The target is a heterokaryon incompatibility domain-containing protein from the Fusarium sambucinum species complex, possibly a single domain of it.

Target sequence: MHHFQYITLLPQEIRVLELEPGAIGENLVGNIRHKVLSPKDNEIPKFEALSYTWGGPSQPQLISLRNDPTSDNLVSTSKMIPLNIGNNLAVALRALRLPTGRRVLWCDQICINQADLEERSRQVQRMSDVYSFADRV

The binder is a 91-residue minibinder that starts as: MKIIIKRKFRMGGEYFVITKDEDGRIELYKLDENGDPDVFAKSNAFSISKLDPDNFTEDDAKKLIIKNLGLSPKAQTAFIGFLITYIRYLQ

Modelled complex:
């Protein structure tokens, strides 16, 4: 079974999705970064937070993801692993994706490890901070 | 009415609590200086059981927003976006 596996998130961190540019019909591709979200004097990371409904149980769509938590020093061409996402999120990502530039986004379906109930609980507790600190919603 | 979910959060420099009862009715309160729900800063009741939580809209979130909070347009937009996402975690 080949599925995306999250790298452990430190208590002060959130994940962000760096959405790669592409034409409307191209597969969705992104990088997962870890960022410190601290309410004190630290520099707040730049990202946009998405608001969308998950919608009903629709056909899942795919996004290809690379774990690149530190963004600058990964040795590698980490492999791209597909993740199933809901149709509404896929539509939103395609509408937001730029033809030539990356976009740094937060969306709960991708940025929270939904299978890790302890992480999920911690990230939900911080969710109001995510939306408060985002550059744009 | 029995409250089955009660969650606190901070938004726009203020503290709030959101509640869900057995019938799926959702209410939002601003907290006062003592951490108690401010009965004069309360949202209209909103029944999630009549709405598919997966289809909770911006207009639905606006109905939960308490009037006269003095929020900047950016803070109000953030509040709406937060509610649209957060509501699914009240299941």
């Amino acid at each position: 079974m080949h599925h995306f596996q999250y790298i452990t998130l430190l208590p002060q961190e959130i994940r962000v999705l760096e959405l790669e540019p592409g034409a409307i019909g191209e597969n969705l591709v992104g990088n997962i970064r870890h960022k410190v979200l601290s309410p004190k004097d630290n520099e707040i990371p730049k990202f946009e937070a998405l608001s969308y409904t998950w919608g009903g149980p629709s056909q899942p769509q795919l996004i290809s993801l690379r774990n690149d938590p530190t963004s600058d020093n990964l040795v590698s061409t980490s492999k791209m692993i597909p993740l199933n996402i809901g149709n509404n999120l896929a539509v939103a990502l395609r509408a937001l994706r730029l033809p030539t530039g990356r976009r740094v986004l937060w969306c709960d379906q991708i940025c929270i490890n939904q299978a890790d109930l302890e992480e999920r609980s911690r990230q939900v507790q911080r969710m109001s901070d995510v939306y408060s600190f985002a550059d744009r919603v | 009415m029995k409250i089955i979910i009660k969650r606190k959060f901070r938004m726009g420099g203020e503290y709030f609590v959101i509640t869900k009862d057995e019938d799926g009715r959702i209410e939002l309160y601003k907290l006062d200086e003592n951490g108690d729900p401010d009965v004069f800063a309360k949202s209209n009741a909103f029944s999630i059981s009549k709405l598919d939580p997966d289809n909770f809209t911006e207009d639905d979130a606006k109905k939960l927003i308490i009037k006269n909070l003095g929020l900047s347009p950016k803070a109000q937009t953030a509040f709406i976006g937060f509610l649209i996402t957060y509501i699914r975690y009240l299941q």

The target's site combines a loop from Ser51 to Gly55, a helical surface including Asp108, Val124, Met127, Ser128 and Tyr131, and the chain's end at Val137. All structures and binding outcomes here are computed, and none is measured. Each round changes the baseline, the best binder so far.

## Round 1

Binder Met1 has no lasting target contact, and loop residue Asp54 rests against target Gly55. What does p.Met1Ser + p.Asp54Asn do?

Result: Predicted binding is stronger, and both changes enter the baseline. Asn54 makes a backbone-to-backbone hydrogen bond with target Gly55, Ser1 stays unengaged, and binder Ala78 leaves target Tyr131. Removing the negative charge may help the loops meet, though neither change is tested alone.

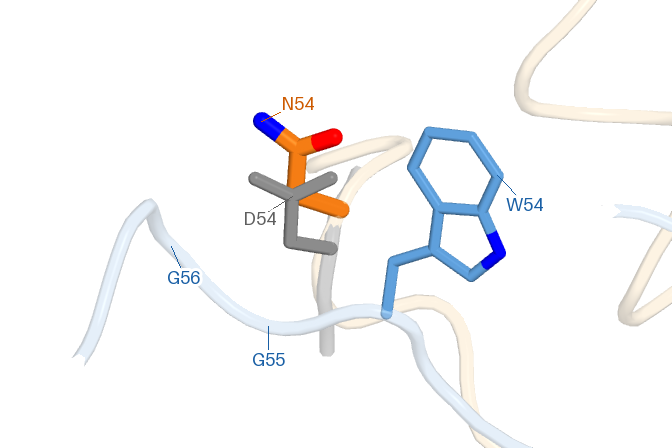
Close-up of p.Asp54Asn, with the old side chain gray, the new one orange, and target Trp54, Gly55 and Gly56 blue. The close-ups each come from a single predicted structure, whose polar contacts are dashed; a bond that most other predictions lack is treated as absent in the text.

## Round 2

Binder loop residue Phe56 grazes target Thr53. On the binder's second helix, Phe82 lies against target Met127, Ser128 and Tyr131, while Tyr89 hydrogen-bonds to target Asp108 and Gln114 and touches Arg120, Val124 and Met127. How does p.Phe56Trp + p.Phe82Ser + p.Tyr89Phe fare?

Result: Predicted binding is much weaker, so the baseline stays. No reliable pose emerges. Losing the Phe82 ring or the Tyr89 hydroxyl could be responsible, as could the bulkier Trp56.

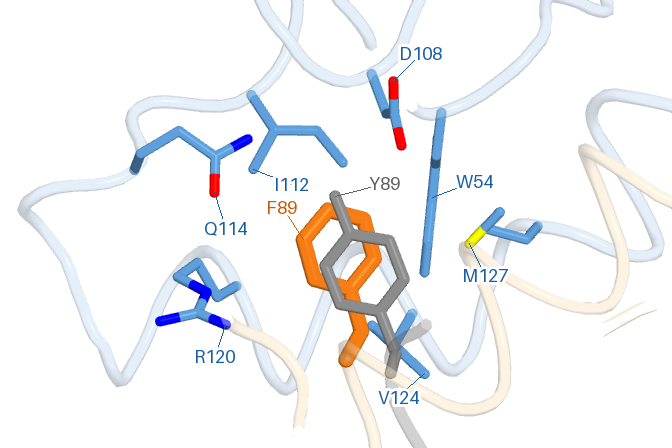
Close-up of p.Tyr89Phe with target Asp108, Gln114 and Met127.

## Round 3

Glu58, on the binder's first helix, has no consistent partner, and Ile84, on the second, touches target Ser51 and Tyr52. What follows from p.Glu58Arg + p.Ile84His?

Result: The pair gives stronger predicted binding and is kept. His84 retains those contacts and hydrogen-bonds to target Ser51 and Thr53, which Arg58 brushes. Binder Ala78 regains target Tyr131. Both new side chains plausibly suit this hydroxyl-rich loop.

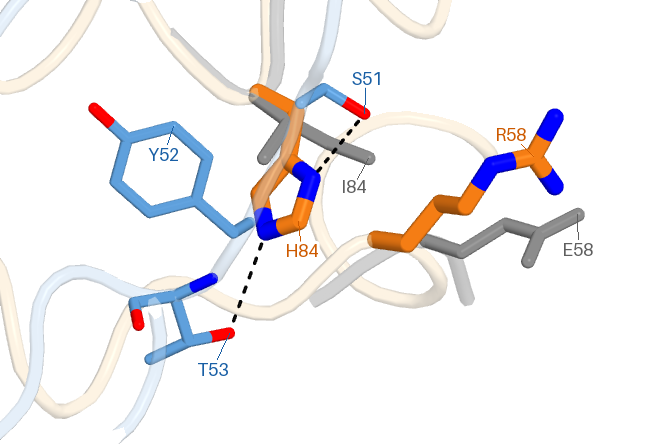
Close-up of p.Ile84His + p.Glu58Arg with target Ser51, Tyr52 and Thr53.

## Round 4

Binder Asn54 touches target Gly55. On the second helix, Tyr86 covers target Val124 and Met127, while Arg88 forms a salt bridge with target Asp108, bonds to Tyr52's backbone and leans on Trp54. What happens with p.Asn54Glu + p.Tyr86Asp + p.Arg88Ile?

Result: The baseline stands, as predicted binding is far weaker. The binder cannot be placed confidently. Removing the salt bridge while adding acidic groups probably suits a site containing Asp108 poorly.

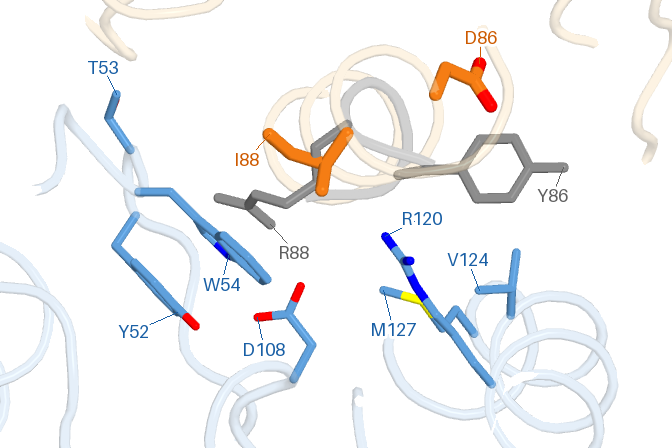
Close-up of p.Arg88Ile + p.Tyr86Asp with target Trp54, Asp108 and Met127.

## Round 5

Ile4, on the binder's first strand, makes no stable target contact. On the second helix, Ala78 touches target Tyr131, and Gly81 skims target Ser51, Tyr131 and Val137. How does p.Ile4Val + p.Ala78Lys + p.Gly81Ala compare?

Result: Predicted binding is stronger, making this the baseline. Lys78 hydrogen-bonds to the backbone of target Ser132 and Ala134 and reaches Val137. Ala81 settles against target Tyr131 and Val137, while Val4 stays uninvolved. Lysine may satisfy carbonyls at the target helix's end, and alanine may fill a gap and steady its own helix, but their shares are unresolved.

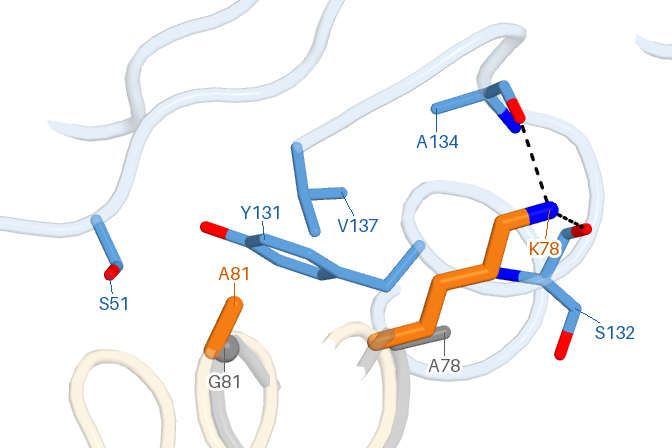
Close-up of p.Ala78Lys + p.Gly81Ala with target Tyr131, Ser132, Ala134 and Val137.

## Round 6

Binder Ala61, on the first helix, lacks a regular partner, and Thr77, on the second, meets target Val137. What does p.Ala61Leu + p.Thr77Lys do?

Result: Predicted binding is about the same, and neither change is kept. Lys77 still meets Val137, and Leu61 finds no partner. Binder Phe56 and His84 lose their hydrogen bonds to target Thr53, perhaps offset by Arg58 bonding to target Ser51's backbone.

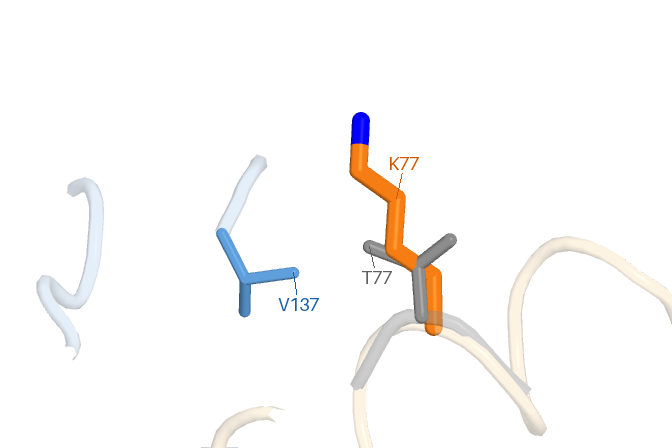
Close-up of p.Thr77Lys with target Val137.

## Round 7

Binder Arg10, on the first strand, has a backbone hydrogen bond with target Ser128. In the current baseline, Arg58 bonds to target Ser51, and Tyr86 covers target Val124 and Met127. What comes of p.Arg10Thr + p.Arg58Ser + p.Tyr86Phe?

Result: Weaker predicted binding leaves the baseline in place. Thr10 and Phe86 preserve their contacts, but Ser58 disengages. Binder Asn54 loses its packing against target Gly55, and His84 its bond to target Thr53's backbone. This suggests that serine is too short at position 58, without isolating it.

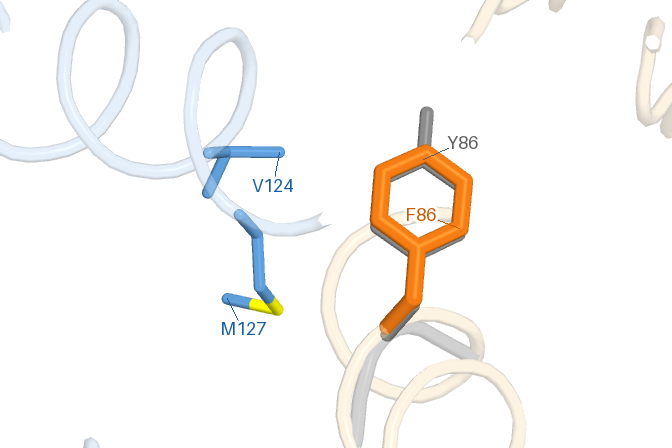
Close-up of p.Tyr86Phe with target Val124 and Met127.

## Round 8

Binder strand residue Phe9 touches target Ser128, Ala81 meets target Tyr131 and Val137, and Tyr86 covers target Val124 and Met127. How does p.Phe9Tyr + p.Ala81Thr + p.Tyr86Ile fare?

Result: Predicted binding is weaker, and the changes are dropped. Tyr9 keeps its contact, Thr81 adds target Ser51, and Ile86 loses Val124. That loss may matter, as may placing beta-branched side chains in a helix.

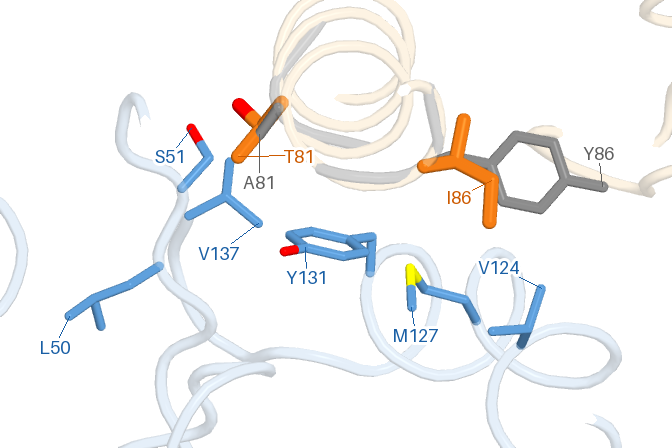
Close-up of p.Ala81Thr + p.Tyr86Ile with target Val124, Met127, Tyr131 and Val137.

## Round 9

Binder Arg10 has its backbone bond with target Ser128, while Asp59, on the first helix, has no lasting contact. What about p.Arg10Lys + p.Asp59Ala?

Result: With predicted binding essentially unchanged, the baseline stays. Lys10 only grazes target Ser128 and Ser132, and Ala59 remains unengaged, so that bond seems to contribute little.

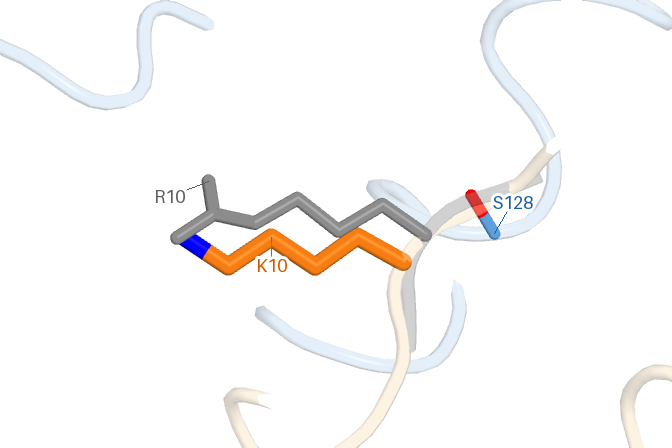
Close-up of p.Arg10Lys with target Ser128.

## Round 10

Binder Arg58 bonds to target Ser51, while Lys78 bonds to the backbone of target Ser132 and Ala134 and touches Val137. What does p.Arg58Phe + p.Lys78Leu do?

Result: Predicted binding becomes much weaker, and the pair is discarded. Phe58 merely brushes Ser51, and Leu78 keeps only Val137. These nonpolar side chains cannot donate hydrogen bonds, which likely explains the decline.

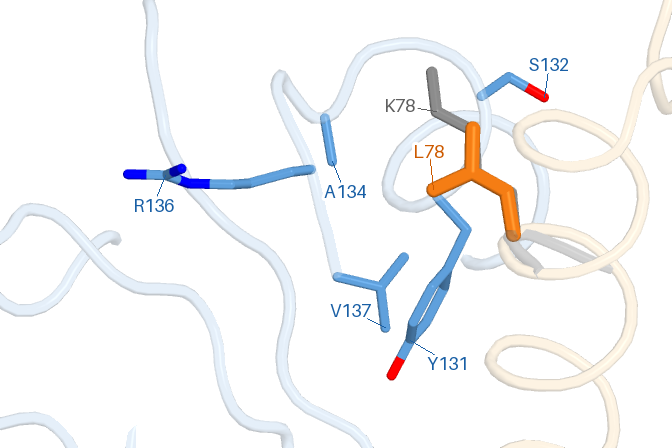
Close-up of p.Lys78Leu with target Ser132, Ala134 and Val137.

## Round 11

Binder Thr85, on the second helix, hydrogen-bonds to target Tyr131 and touches Asp108 and Met127. A turn away, Tyr89 bonds to target Asp108 and Gln114. What follows from p.Thr85Val + p.Tyr89Glu?

Result: Predicted binding is far weaker, and the baseline holds. There is no trustworthy pose to inspect. Valine lacks threonine's hydroxyl and glutamate may repel Asp108, so either could contribute.

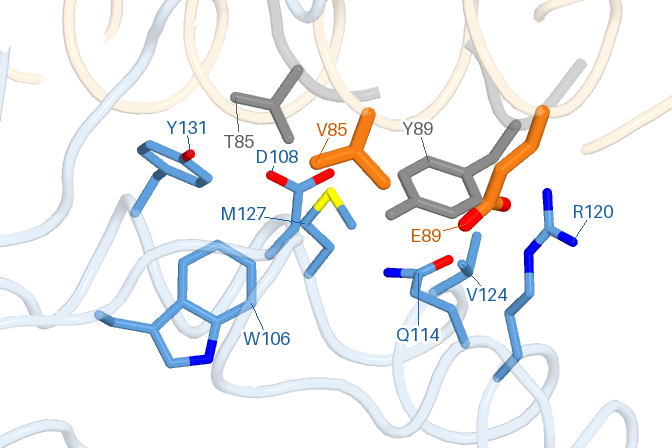
The p.Tyr89Glu + p.Thr85Val variant laid onto the earlier design's pose, with target Asp108, Gln114 and Tyr131.

## Round 12

Binder Phe56 now has a backbone hydrogen bond with target Thr53, and Lys78 engages target Ser132, Ala134 and Val137. How does p.Phe56Val + p.Lys78Arg compare?

Result: Little changes in predicted binding, so the baseline remains. Val56 keeps the bond, and Arg78 bonds to the backbone of target Tyr131, Ala134 and Asp135. Binder Met11 shifts from target Ser128 to Tyr131, and His84 loses its bond to target Thr53's backbone. Either long, positive side chain appears workable at position 78.

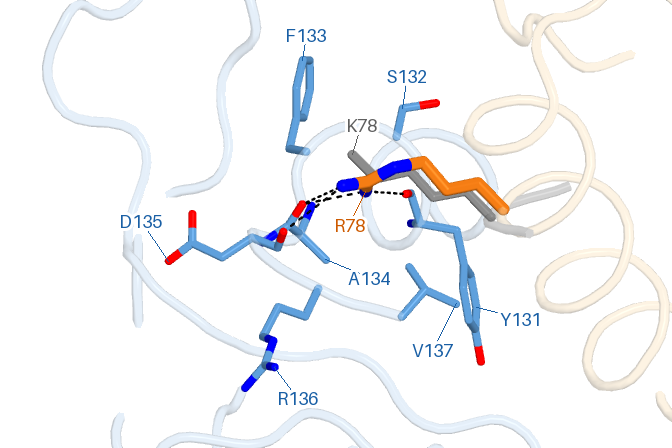
Close-up of p.Lys78Arg with target Tyr131, Ser132, Ala134 and Asp135.

## Round 13

Binder Ala81 sits against target Tyr131 and Val137, and His84 hydrogen-bonds to target Ser51 and Thr53. What happens with p.Ala81Thr + p.His84Phe?

Result: The variant shows much weaker predicted binding and is set aside. Thr81 adds contact with Ser51. Phe84 touches the target loop without hydrogen bonding, and binder Asn54 and Phe56 lose their backbone bonds there. Histidine may help organize this polar network, though Thr81 could share the blame.

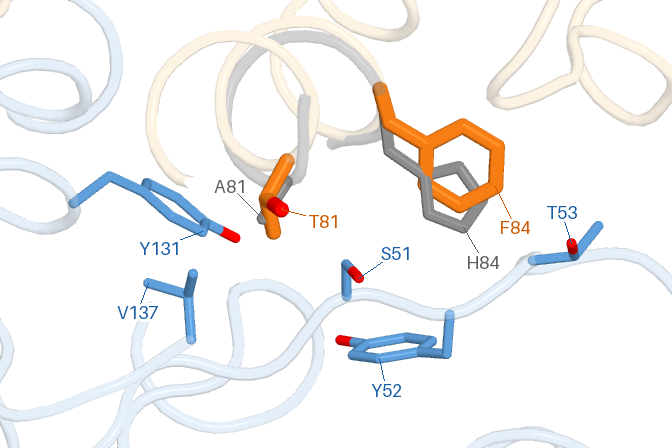
Close-up of p.His84Phe + p.Ala81Thr with target Ser51, Thr53 and Tyr131.

## Round 14

Binder Asn54 touches target Trp54 and bonds to Gly55's backbone, while Tyr89 bonds to target Asp108 and Gln114. What does p.Asn54Ser + p.Tyr89His do?

Result: Predicted binding is comparable, and the baseline is retained. Ser54 makes backbone bonds with target Trp54 and Gly55, although binder Phe56 loses its bond to target Thr53. His89 gives up target Gln114 and Arg120 but still bonds to Asp108 and touches Val124 and Met127. A ring that donates a hydrogen bond to Asp108 may suffice.

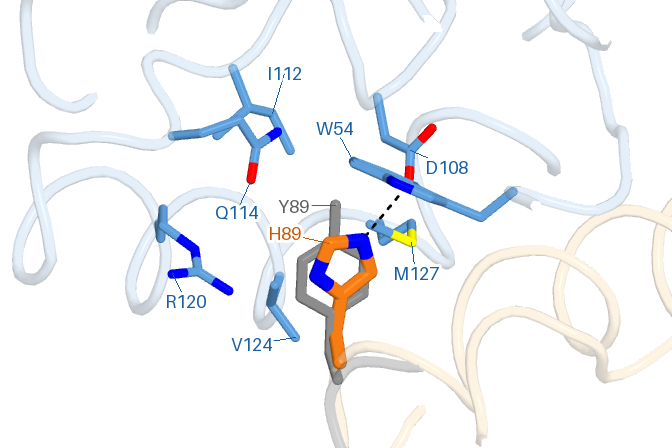
Close-up of p.Tyr89His with target Asp108, Gln114, Val124 and Met127.

## Round 15

Binder strand residue Met11 touches target Ser128, Lys78 bonds to target Ser132 and Ala134, and His84 to target Ser51 and Thr53. How does p.Met11Lys + p.Lys78Arg + p.His84Phe fare?

Result: Nothing is carried forward, because predicted binding is far weaker. Arg78 bonds to the target backbone, and Lys11 disengages as binder Arg7 reaches Ser128. Binder positions 54, 56 and 84 lose their hydrogen bonds to the target loop. The resemblance to round 13 implicates Phe84, though Lys11 may contribute.

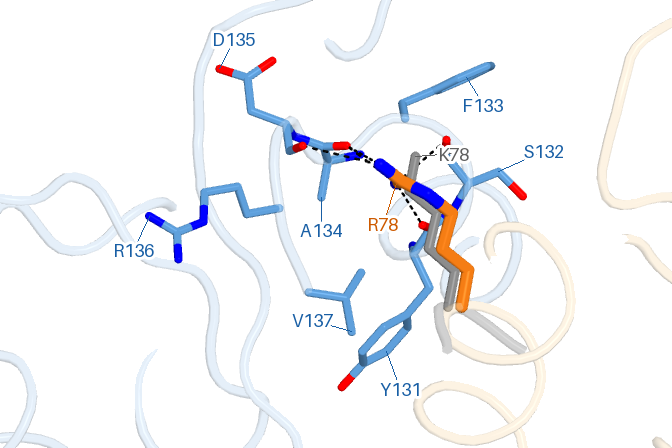
Close-up of p.Lys78Arg with target Tyr131, Ser132, Ala134 and Asp135.

## Round 16

Binder Phe82 lies against target Met127, Ser128 and Tyr131, and Arg88 engages target Tyr52, Trp54 and Asp108. What comes of p.Phe82Asn + p.Arg88Asn?

Result: Much weaker predicted binding leaves the baseline intact. The pose is uncertain, but small, neutral asparagine probably replaces neither an aromatic surface nor a salt bridge.

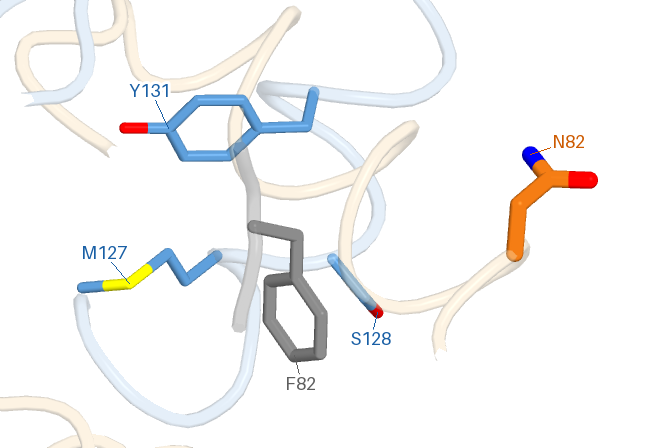
Close-up of p.Phe82Asn, laid onto the earlier design's pose, with target Met127, Ser128 and Tyr131.

## Round 17

Binder Phe9 rests on target Ser128, and Ala81 on target Tyr131 and Val137. What does p.Phe9Thr + p.Ala81Arg do?

Result: Predicted binding is weaker, and neither change is kept. Thr9 scarcely reaches Ser128, Arg81 adds target Ser51, and binder Lys78 loses Val137. Crowding at position 81 or reduced contact at position 9 could explain this.

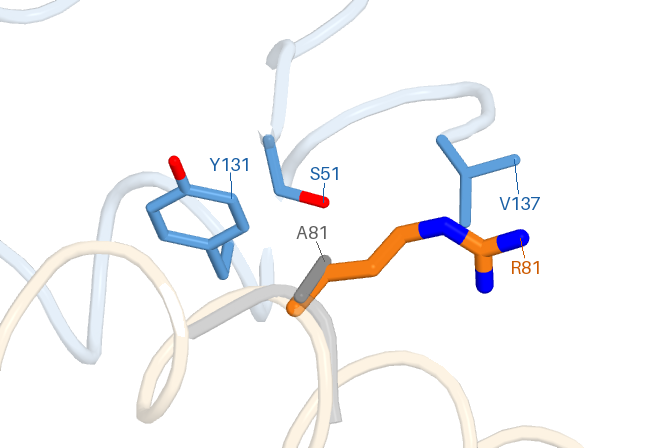
Close-up of p.Ala81Arg with target Ser51, Tyr131 and Val137.

## What the predictions favor

The best design comes from round 5, with far stronger predicted binding than the start and a confidently modelled interface. It carries p.Met1Ser + p.Ile4Val + p.Asp54Asn + p.Glu58Arg + p.Ala78Lys + p.Gly81Ala + p.Ile84His.

Final sequence: SKIVIKRKFRMGGEYFVITKDEDGRIELYKLDENGDPDVFAKSNAFSISKLDPNNFTRDDAKKLIIKNLGLSPKAQTKFIAFLHTYIRYLQ

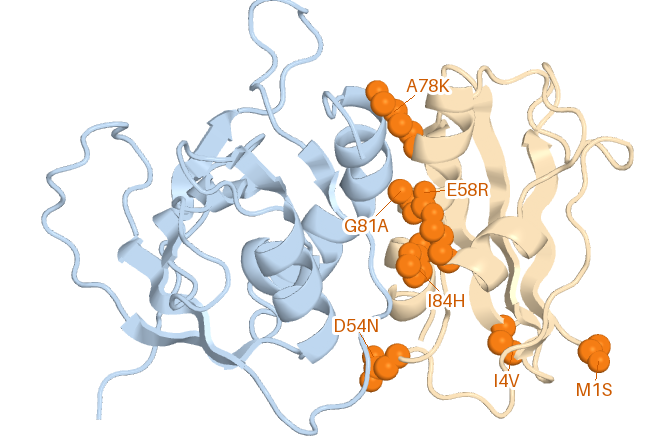
The final complex, with the target pale blue, the binder pale orange, and side chains that differ from the start as orange spheres.

Because changes always come in groups, the preferences at single positions are inferences. The binder's second helix carries most of the interface. Against the target's helical surface, the predictions favor aromatic rings at binder positions 82 and 86, a small alanine at 81 and threonine at 85. Near target Asp108, they favor arginine at 88 and a hydrogen-bonding ring, tyrosine or histidine, at 89. Lysine or arginine at 78 suits the backbone around target Ala134.

Along the target loop, they favor polar partners: histidine at binder position 84, arginine at 58, and neutral asparagine or serine at 54. They argue against acidic residues at 86 and 89, nonpolar replacements at 58, 78, 84 and 88, larger side chains at 81, and small polar ones at 82.